Target, nucleoside 2-deoxyribosyltransferase from Atopobiaceae: MSETKPEDVFRGEQCFISGPVTGVENRNKPAFDAVKKWLLYEGAEVAYNPTEDINPDISWEEAMRTCIRVLAEYPFSVLVCLPGSLESSGSTLEQSIAEALDMKIVYLDQSAVDKLKAEVGV

Starting minibinder, 67 residues: MSESKISYIVAVTAELSLEDYREFKKILRESGKKGSKEARKAFREFFKKVGKSPSKKIPVIFIFLED

Structure prediction before any mutation:
Amino acid sequence: MSETKPEDVFRGEQCFISGPVTGVENRNKPAFDAVKKWLLYEGAEVAYNPTEDINPDISWEEAMRTCIRVLAEYPFSVLVCLPGSLESSGSTLEQSIAEALDMKIVYLDQSAVDKLKAEVGV
Amino acid sequence: MSESKISYIVAVTAELSLEDYREFKKILRESGKKGSKEARKAFREFFKKVGKSPSKKIPVIFIFLED
């Protein structure tokens, strides 16, 4: 077990942000947006926010196909999981893929996400 | 003017066996039902224990607000 700074985790990494969308207020976009800004601030090379890429009018299956395609096409090194990811079928699948691809899997506690959202003013 | 509260975001890193990763996820599911300090205490005890494991399979990072 090692404690470290977030910048030591994320510097130069290509991050995919994963978490619940369906059934969450505002499609959980405030959390996704805040985490993306924070990852880039901590030095991530890429921070993919699927809520920027996915039209809210498409089916869950079409949205999931997009996420799988993006996750497979780019050399992501880190999956960044928002609170609620264990109860999200989409995020659970992305976690399985990240495990299979030997990616690092980051779990953000609600306390951290709340602070990040407050700093962005959402 | 200084920050009125001492808080910062901390990362805890570990490489978990599959068994330990399942236990981590169990703790994570339960953490939403506990007070913030109680939940963080459970995670710290978990990571303290598994840090001695010889089996390493899944690189897991837990990130939380220390205040």

The site centers on the target's strand from Lys104 to Leu108, which pairs with the binder's second strand. The binder's first strand follows the target's N-terminus, and its first helix lies over the target's Leu86 and Tyr107. All structures and binding effects here are computed, not measured. Headings and swaps name binder residues, and each candidate is built on the running best and compared with it.

## Candidate 1: Val12 and Arg44

The swaps are Val12 to Tyr and Arg44 to Phe. The valine packs on the target's Met1, and the arginine forms a salt bridge with its Glu3. Computed binding goes down. Both rings reach the target's Met1 and the tyrosine also meets its Glu3, but this probably cannot repay the lost salt bridge, especially with binder Glu66 now near that same negative charge.

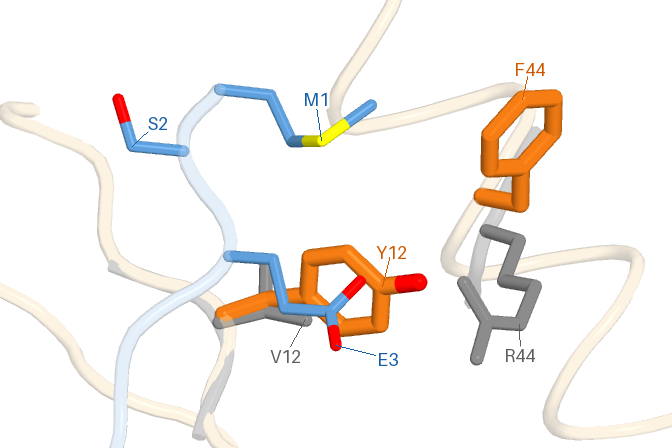
Val12 to Tyr and Arg44 to Phe by the target's Met1 and Glu3, with old side chains gray, new ones orange and target residues blue. These views use one predicted model apiece and draw its polar contacts as dashes; the discussion ignores those that don't recur across predictions.

## Candidate 2: Lys25

Lys25 to Phe replaces a helix residue resting on the target's Leu86. The candidate ranks far lower, with no reliable pose. A rigid ring may fit this spot less well than a flexible, charged chain.

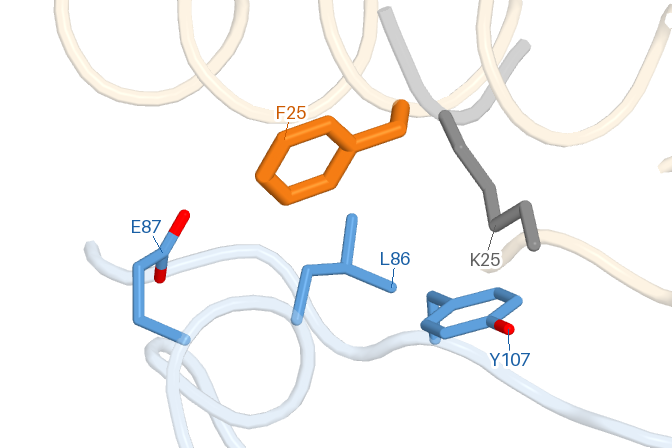
Lys25 to Phe near the target's Leu86, Glu87 and Tyr107.

## Candidate 3: Leu28 and Leu65

Leu28 to Ala comes with Leu65 to Phe. Leu28 lies against the target's Leu86 and Tyr107, while Leu65 touches its Ser111 and Lys115. This is a much poorer predicted binder, and its placement is uncertain. Lost hydrophobic packing at 28 or crowding at 65 could be responsible.

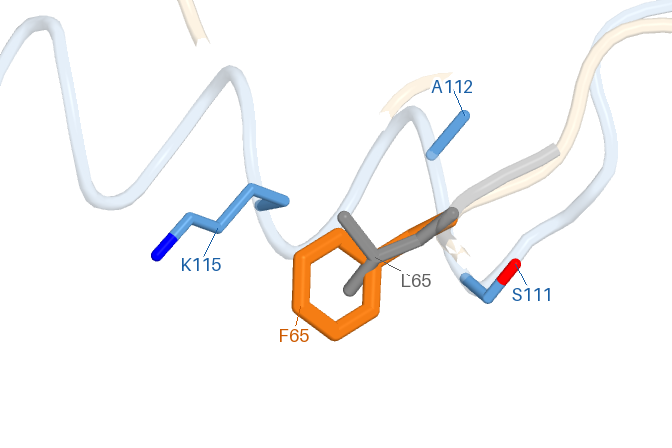
Leu65 to Phe beside the target's Ser111, Ala112 and Lys115.

## Candidate 4: Val12 and Thr13

Val12 to Arg and Thr13 to Trp change the first strand, where the valine contacts the target's Met1 and the threonine makes a backbone hydrogen bond with its Ser2. Computed binding goes down sharply, and no dependable complex emerges. Two bulky neighbors may obstruct the target's N-terminus.

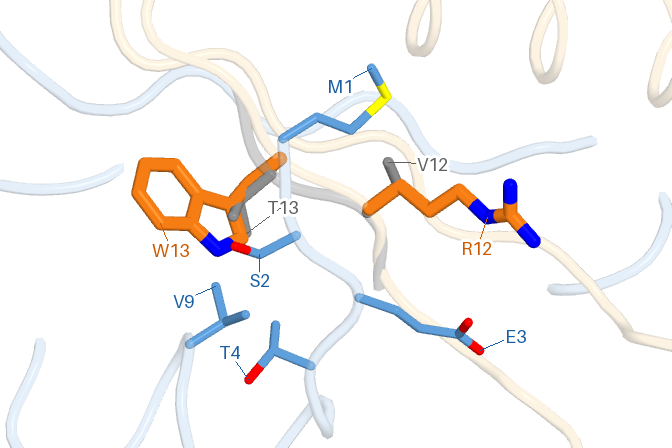
Val12 to Arg and Thr13 to Trp along the target's Met1 to Thr4.

## Candidate 5: Leu18 and Phe64

Here the swaps are Leu18 to Ile and Phe64 to Met. The leucine grazes the target's Glu99, and the phenylalanine packs on its Asp109. The candidate ranks about level, and the running best stays. Ile18 has no lasting contact, and Met64 brushes the target's Asp109 and Ala112. Some packing is lost elsewhere, but similar hydrophobic side chains appear tolerated.

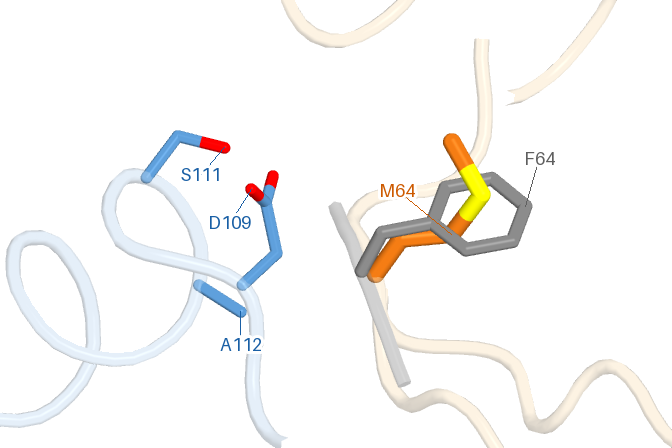
Phe64 to Met near the target's Asp109, Ser111 and Ala112.

## Candidate 6: Ala11

Ala11 to Leu enlarges a residue that touches the target's Thr4 and pairs with its backbone. The result is a poorer predicted binder. The leucine keeps those contacts and adds the target's Pro6 and Val9, but binder Ile9 loses that proline and binder Ile61 loses the target's Lys104. The extra bulk seems to displace its neighbors.

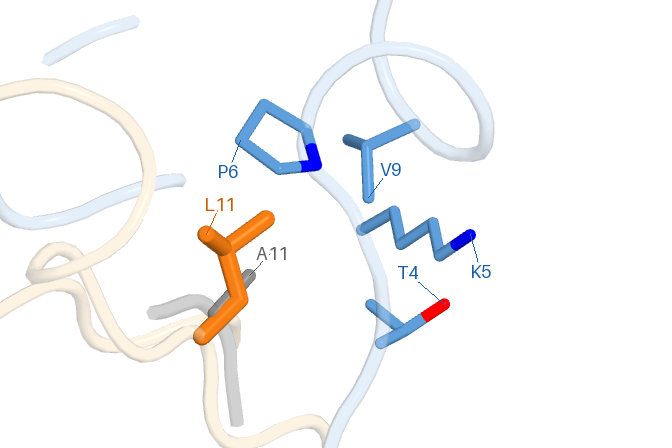
Ala11 to Leu among the target's Thr4, Pro6 and Val9.

## Candidate 7: Ile58 and Pro59

Ile58 to Asn is paired with Pro59 to Tyr. The isoleucine leans on the target's Glu99, and the proline touches its Lys104 and pairs with its Ile105 backbone. This candidate ranks lower. Tyr59 retains the proline's contacts, Asn58 finds no steady partner, and binder Leu65 loses a hydrogen bond to the target's Ser111. Giving up the proline's rigidity may loosen the strand.

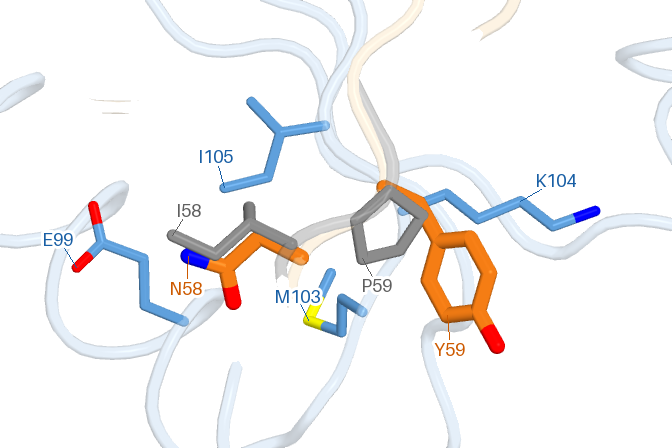
Ile58 to Asn and Pro59 to Tyr by the target's Glu99, Lys104 and Ile105.

## Candidate 8: Ile9 and Leu65

The swaps are Ile9 to Val and Leu65 to Lys. Ile9 nestles among the target's Pro6, Trp38 and Leu116, and Leu65 meets its Ser111 and Lys115. Computed binding goes down. The valine keeps the tryptophan and gains the target's Ala112, but loses the other two. Lys65 preserves the leucine's contacts while putting one positive charge beside another. Either change could be the cause.

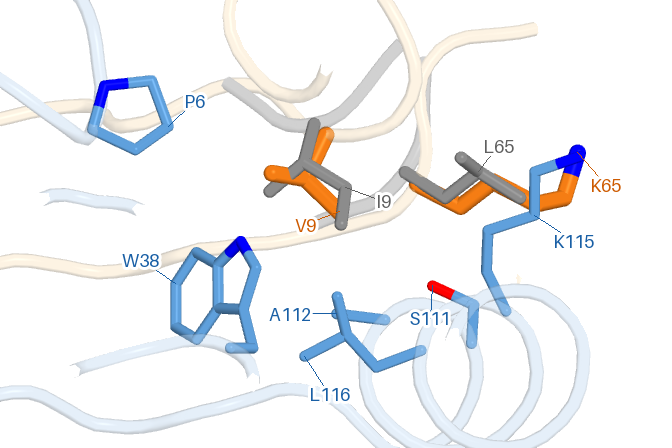
Ile9 to Val and Leu65 to Lys near the target's Pro6, Trp38, Lys115 and Leu116.

## Candidate 9: Ile6 and Ile61

Ile6 to His accompanies Ile61 to Thr. Ile6 has no stable target contact, whereas Ile61 packs on the target's Val9, Lys104 and Val106 and pairs with its Ile105 and Tyr107 backbone. The candidate ranks far higher and becomes the running best, carrying both swaps forward. His6 remains free of the target. Thr61 keeps the pairing but packs only on the target's Val106, and binder Tyr21 gains a hydrogen bond to its Glu99. A smaller residue that still favors strands may seat better, though neither swap can be credited alone.

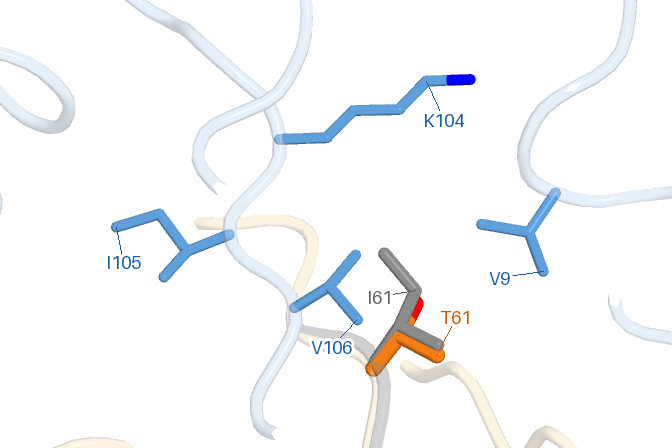
Ile61 to Thr against the target's Val9, Lys104, Ile105 and Val106.

## Candidate 10: Phe24

Phe24 to Val shortens a side chain that packs on the target's Tyr107. Computed binding goes down steeply. The valine no longer reaches the target, which suggests that the contact between the two rings is an important anchor.

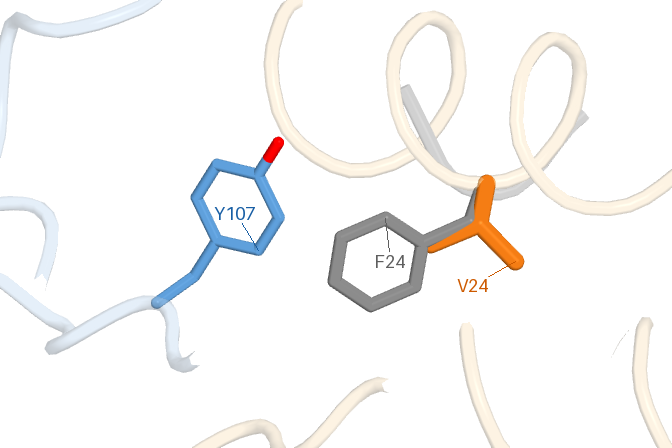
Phe24 to Val opposite the target's Tyr107.

## Candidate 11: Thr13

Thr13 to Ser removes a methyl group from a residue now only skimming the target's Ser2. This is a better predicted binder, so the swap joins the running best. Ser13 has no consistent target contact, while binder Ser7 gains a hydrogen bond to the target's Lys115 and binder Val12 leaves its Met1. The benefit is presumably indirect.

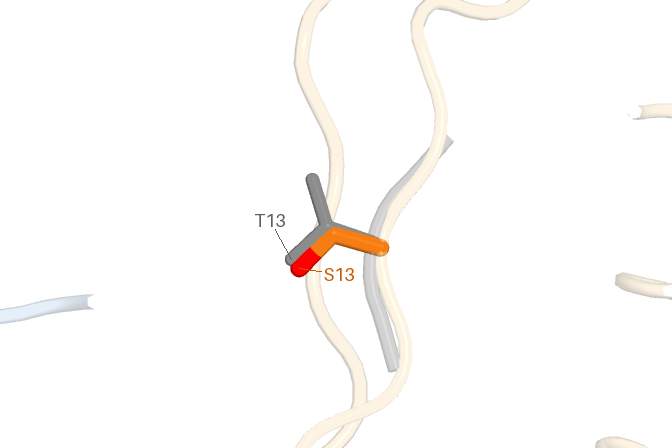
Thr13 to Ser, with no target residue close enough to draw.

## Candidate 12: Ala11 and Ile63

Ala11 to His is combined with Ile63 to Arg. The alanine pairs with the target's Thr4 backbone. The isoleucine sits among its Phe10, Trp38, Val106 and Leu108 and pairs with its Tyr107 and Asp109. The candidate ranks much lower and cannot be placed with confidence. Burying a charge in that hydrophobic pocket is probably costly, and the histidine may add crowding.

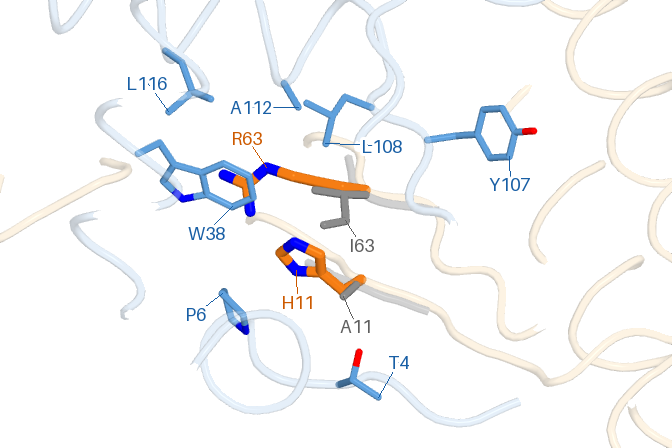
Ala11 to His and Ile63 to Arg near the target's Thr4, Trp38 and Leu108.

## Candidate 13: His6

His6 to Arg alters a loop residue with no regular target partner. Computed binding goes down. The arginine finds no partner either, and binder Phe64 packs more closely on the target's Asp109. These contacts do not explain the decline.

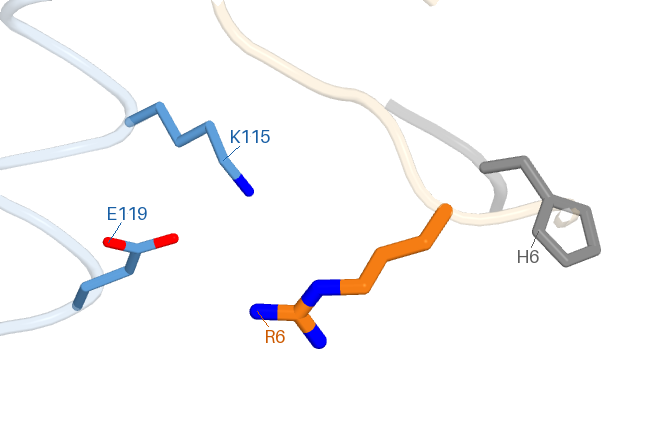
His6 to Arg near the target's Lys115 and Glu119.

## Candidate 14: Met1 and Tyr21

The swaps are Met1 to Leu and Tyr21 to Leu. The methionine has no steady target contact, while the tyrosine packs on and hydrogen bonds to the target's Tyr107. The result is a far poorer predicted binder. Leu1 stays uninvolved, and Leu21 touches the target's Glu99 instead of its Tyr107. Losing the ring and hydroxyl is the likelier cause, despite a new salt bridge from binder Lys25 to that glutamate.

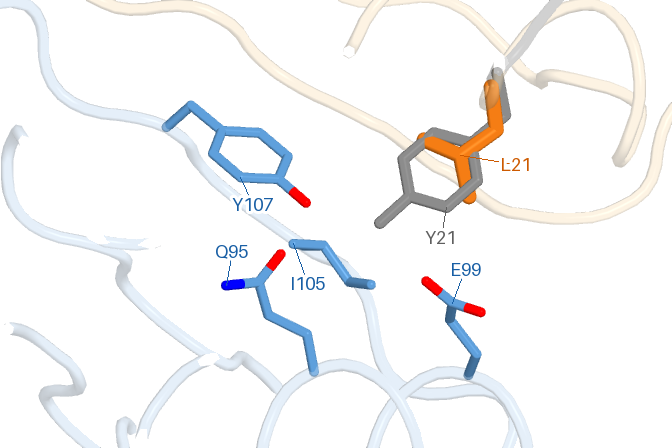
Tyr21 to Leu among the target's Gln95, Glu99, Ile105 and Tyr107.

## Candidate 15: Leu18

Leu18 to Lys puts a charge at a helix position now out of steady contact with the target. It ranks lower. The lysine only grazes the target's Glu99, without a salt bridge, and binder Ser36 loses its hydrogen bond to the target's Asp109. A hydrophobic residue here may help support the binder's fold.

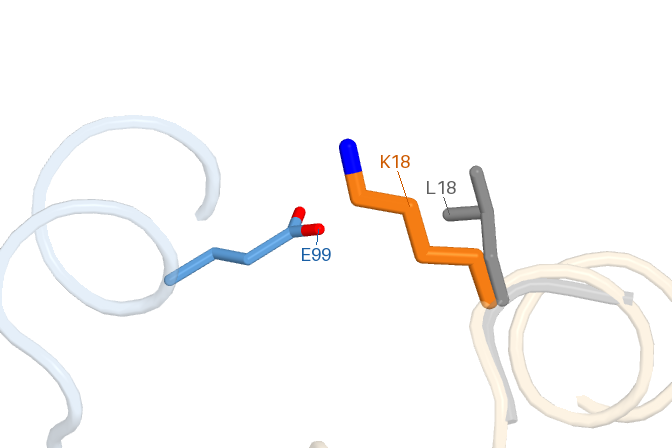
Leu18 to Lys near the target's Glu99.

## Candidate 16: Arg44 and Phe64

Arg44 to Ile comes with Phe64 to Gly. The arginine forms a salt bridge with the target's Glu3, and the phenylalanine lightly touches its Asp109, Ser111 and Ala112. Computed binding goes down a long way. Ile44 merely brushes the target's Met1, binder Glu66 approaches its Glu3, and hydrogen bonds to its Ser111 and Lys115 disappear. Both the lost charge and a floppier strand could contribute.

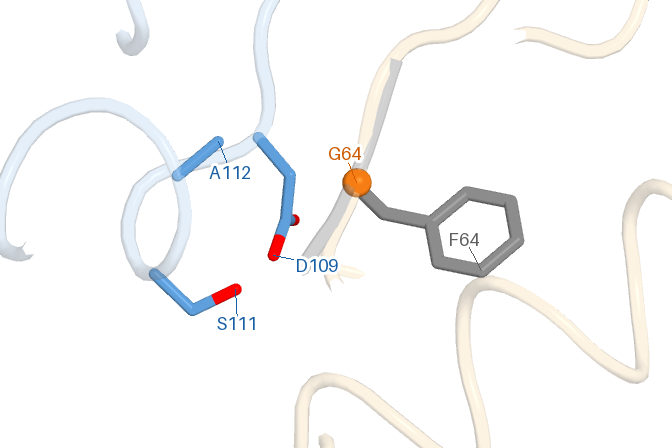
Phe64 to Gly by the target's Asp109, Ser111 and Ala112.

## Candidate 17: Lys25 and Pro59

Lys25 to Ile and Pro59 to Ile replace residues lying on the target's Leu86 and Lys104, respectively. This is a poorer predicted binder. Both isoleucines keep the old contacts, and Ile25 adds the target's Tyr107, but binder Tyr21 stops packing on that ring. The new contact may come at the expense of a more useful one.

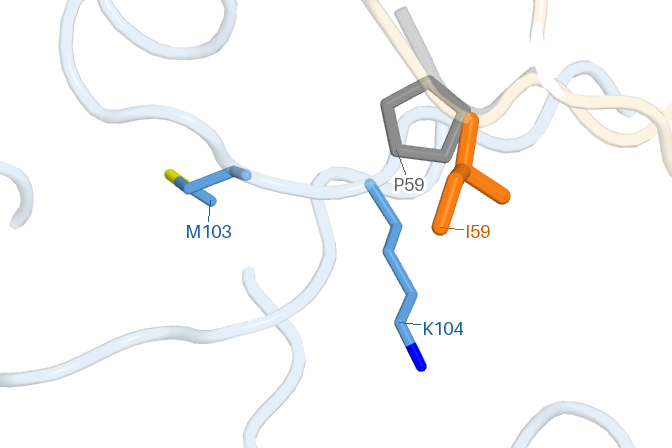
Pro59 to Ile beside the target's Met103 and Lys104.

## Candidate 18: Lys25 and Phe47

The swaps are Lys25 to Tyr and Phe47 to Tyr. The lysine rests on the target's Leu86, and the phenylalanine just reaches its Met1. The candidate ranks lower. Tyr25 hydrogen bonds to the target's Gly84 to Leu86 backbone and its Glu87, and Tyr47 packs on its Met1. However, the pose shifts and contacts with the target's Glu3 and Lys115 are lost, which probably outweighs the gains.

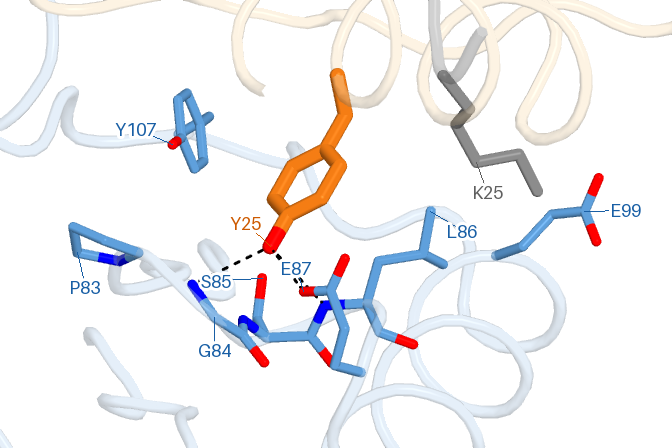
Lys25 to Tyr by the target's Gly84 to Glu87 and Tyr107.

## Candidate 19: Phe64

Phe64 to Gly, on its own, removes a ring in light contact with the target's Asp109, Ser111 and Ala112. Computed binding goes down sharply. The glycine stays near two of these, but binder Ser7 and Ser36 lose their hydrogen bonds to the target. Since methionine was tolerated, a sizable side chain probably steadies the strand and the binder's fold. This swap could by itself account for candidate 16's decline.

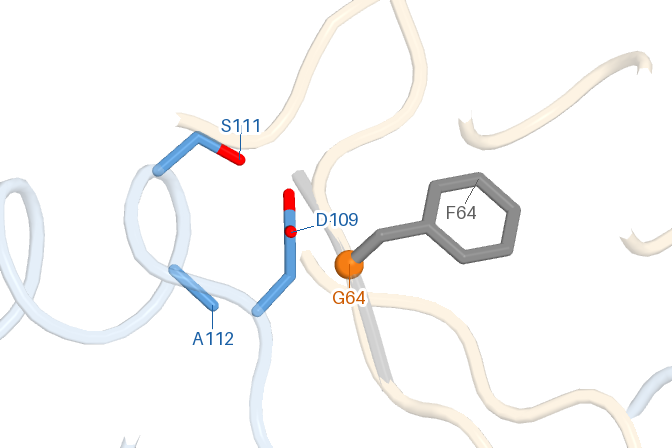
Phe64 to Gly near the target's Asp109, Ser111 and Ala112.

## The final design

The overall best is candidate 11, a far better predicted binder than the start, with a confidently modelled interface. It carries Ile6 to His, Thr13 to Ser and Ile61 to Thr.

Final sequence: MSESKHSYIVAVSAELSLEDYREFKKILRESGKKGSKEARKAFREFFKKVGKSPSKKIPVTFIFLED

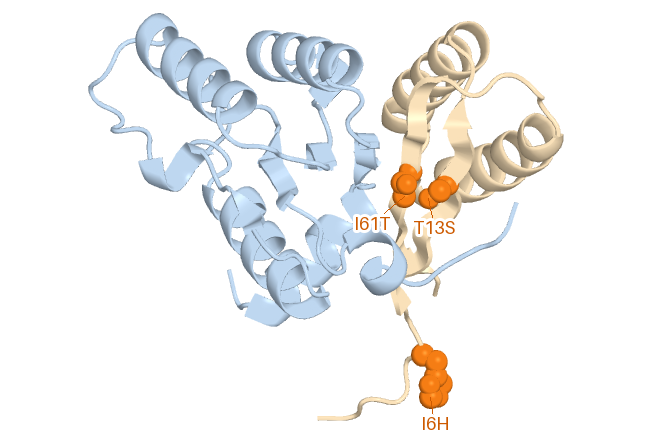
The final complex, with the target pale blue, the binder pale orange and side chains that differ from the start as orange spheres.

## What this target wants

The predictions favor a binder strand paired with the target's Ile105, Tyr107 and Asp109, with hydrophobic Ile63 and Ile9 filling the patch around the target's Trp38. On the binder's helix, they favor aromatic Tyr21 and Phe24 against the target's Tyr107, with Leu28 and flexible Lys25 over its Leu86. Binder Arg44 supplies a positive charge for the target's Glu3.

Small residues suit binder positions 11 and 13, Thr61 does well in combination with His6, and position 64 prefers a substantial hydrophobic side chain. The modelling argues against glycine at 64, lysine at 18, rings at 25 and, with less certainty, charge at 63 or replacing Pro59. Added contacts tend not to help when they displace existing ones.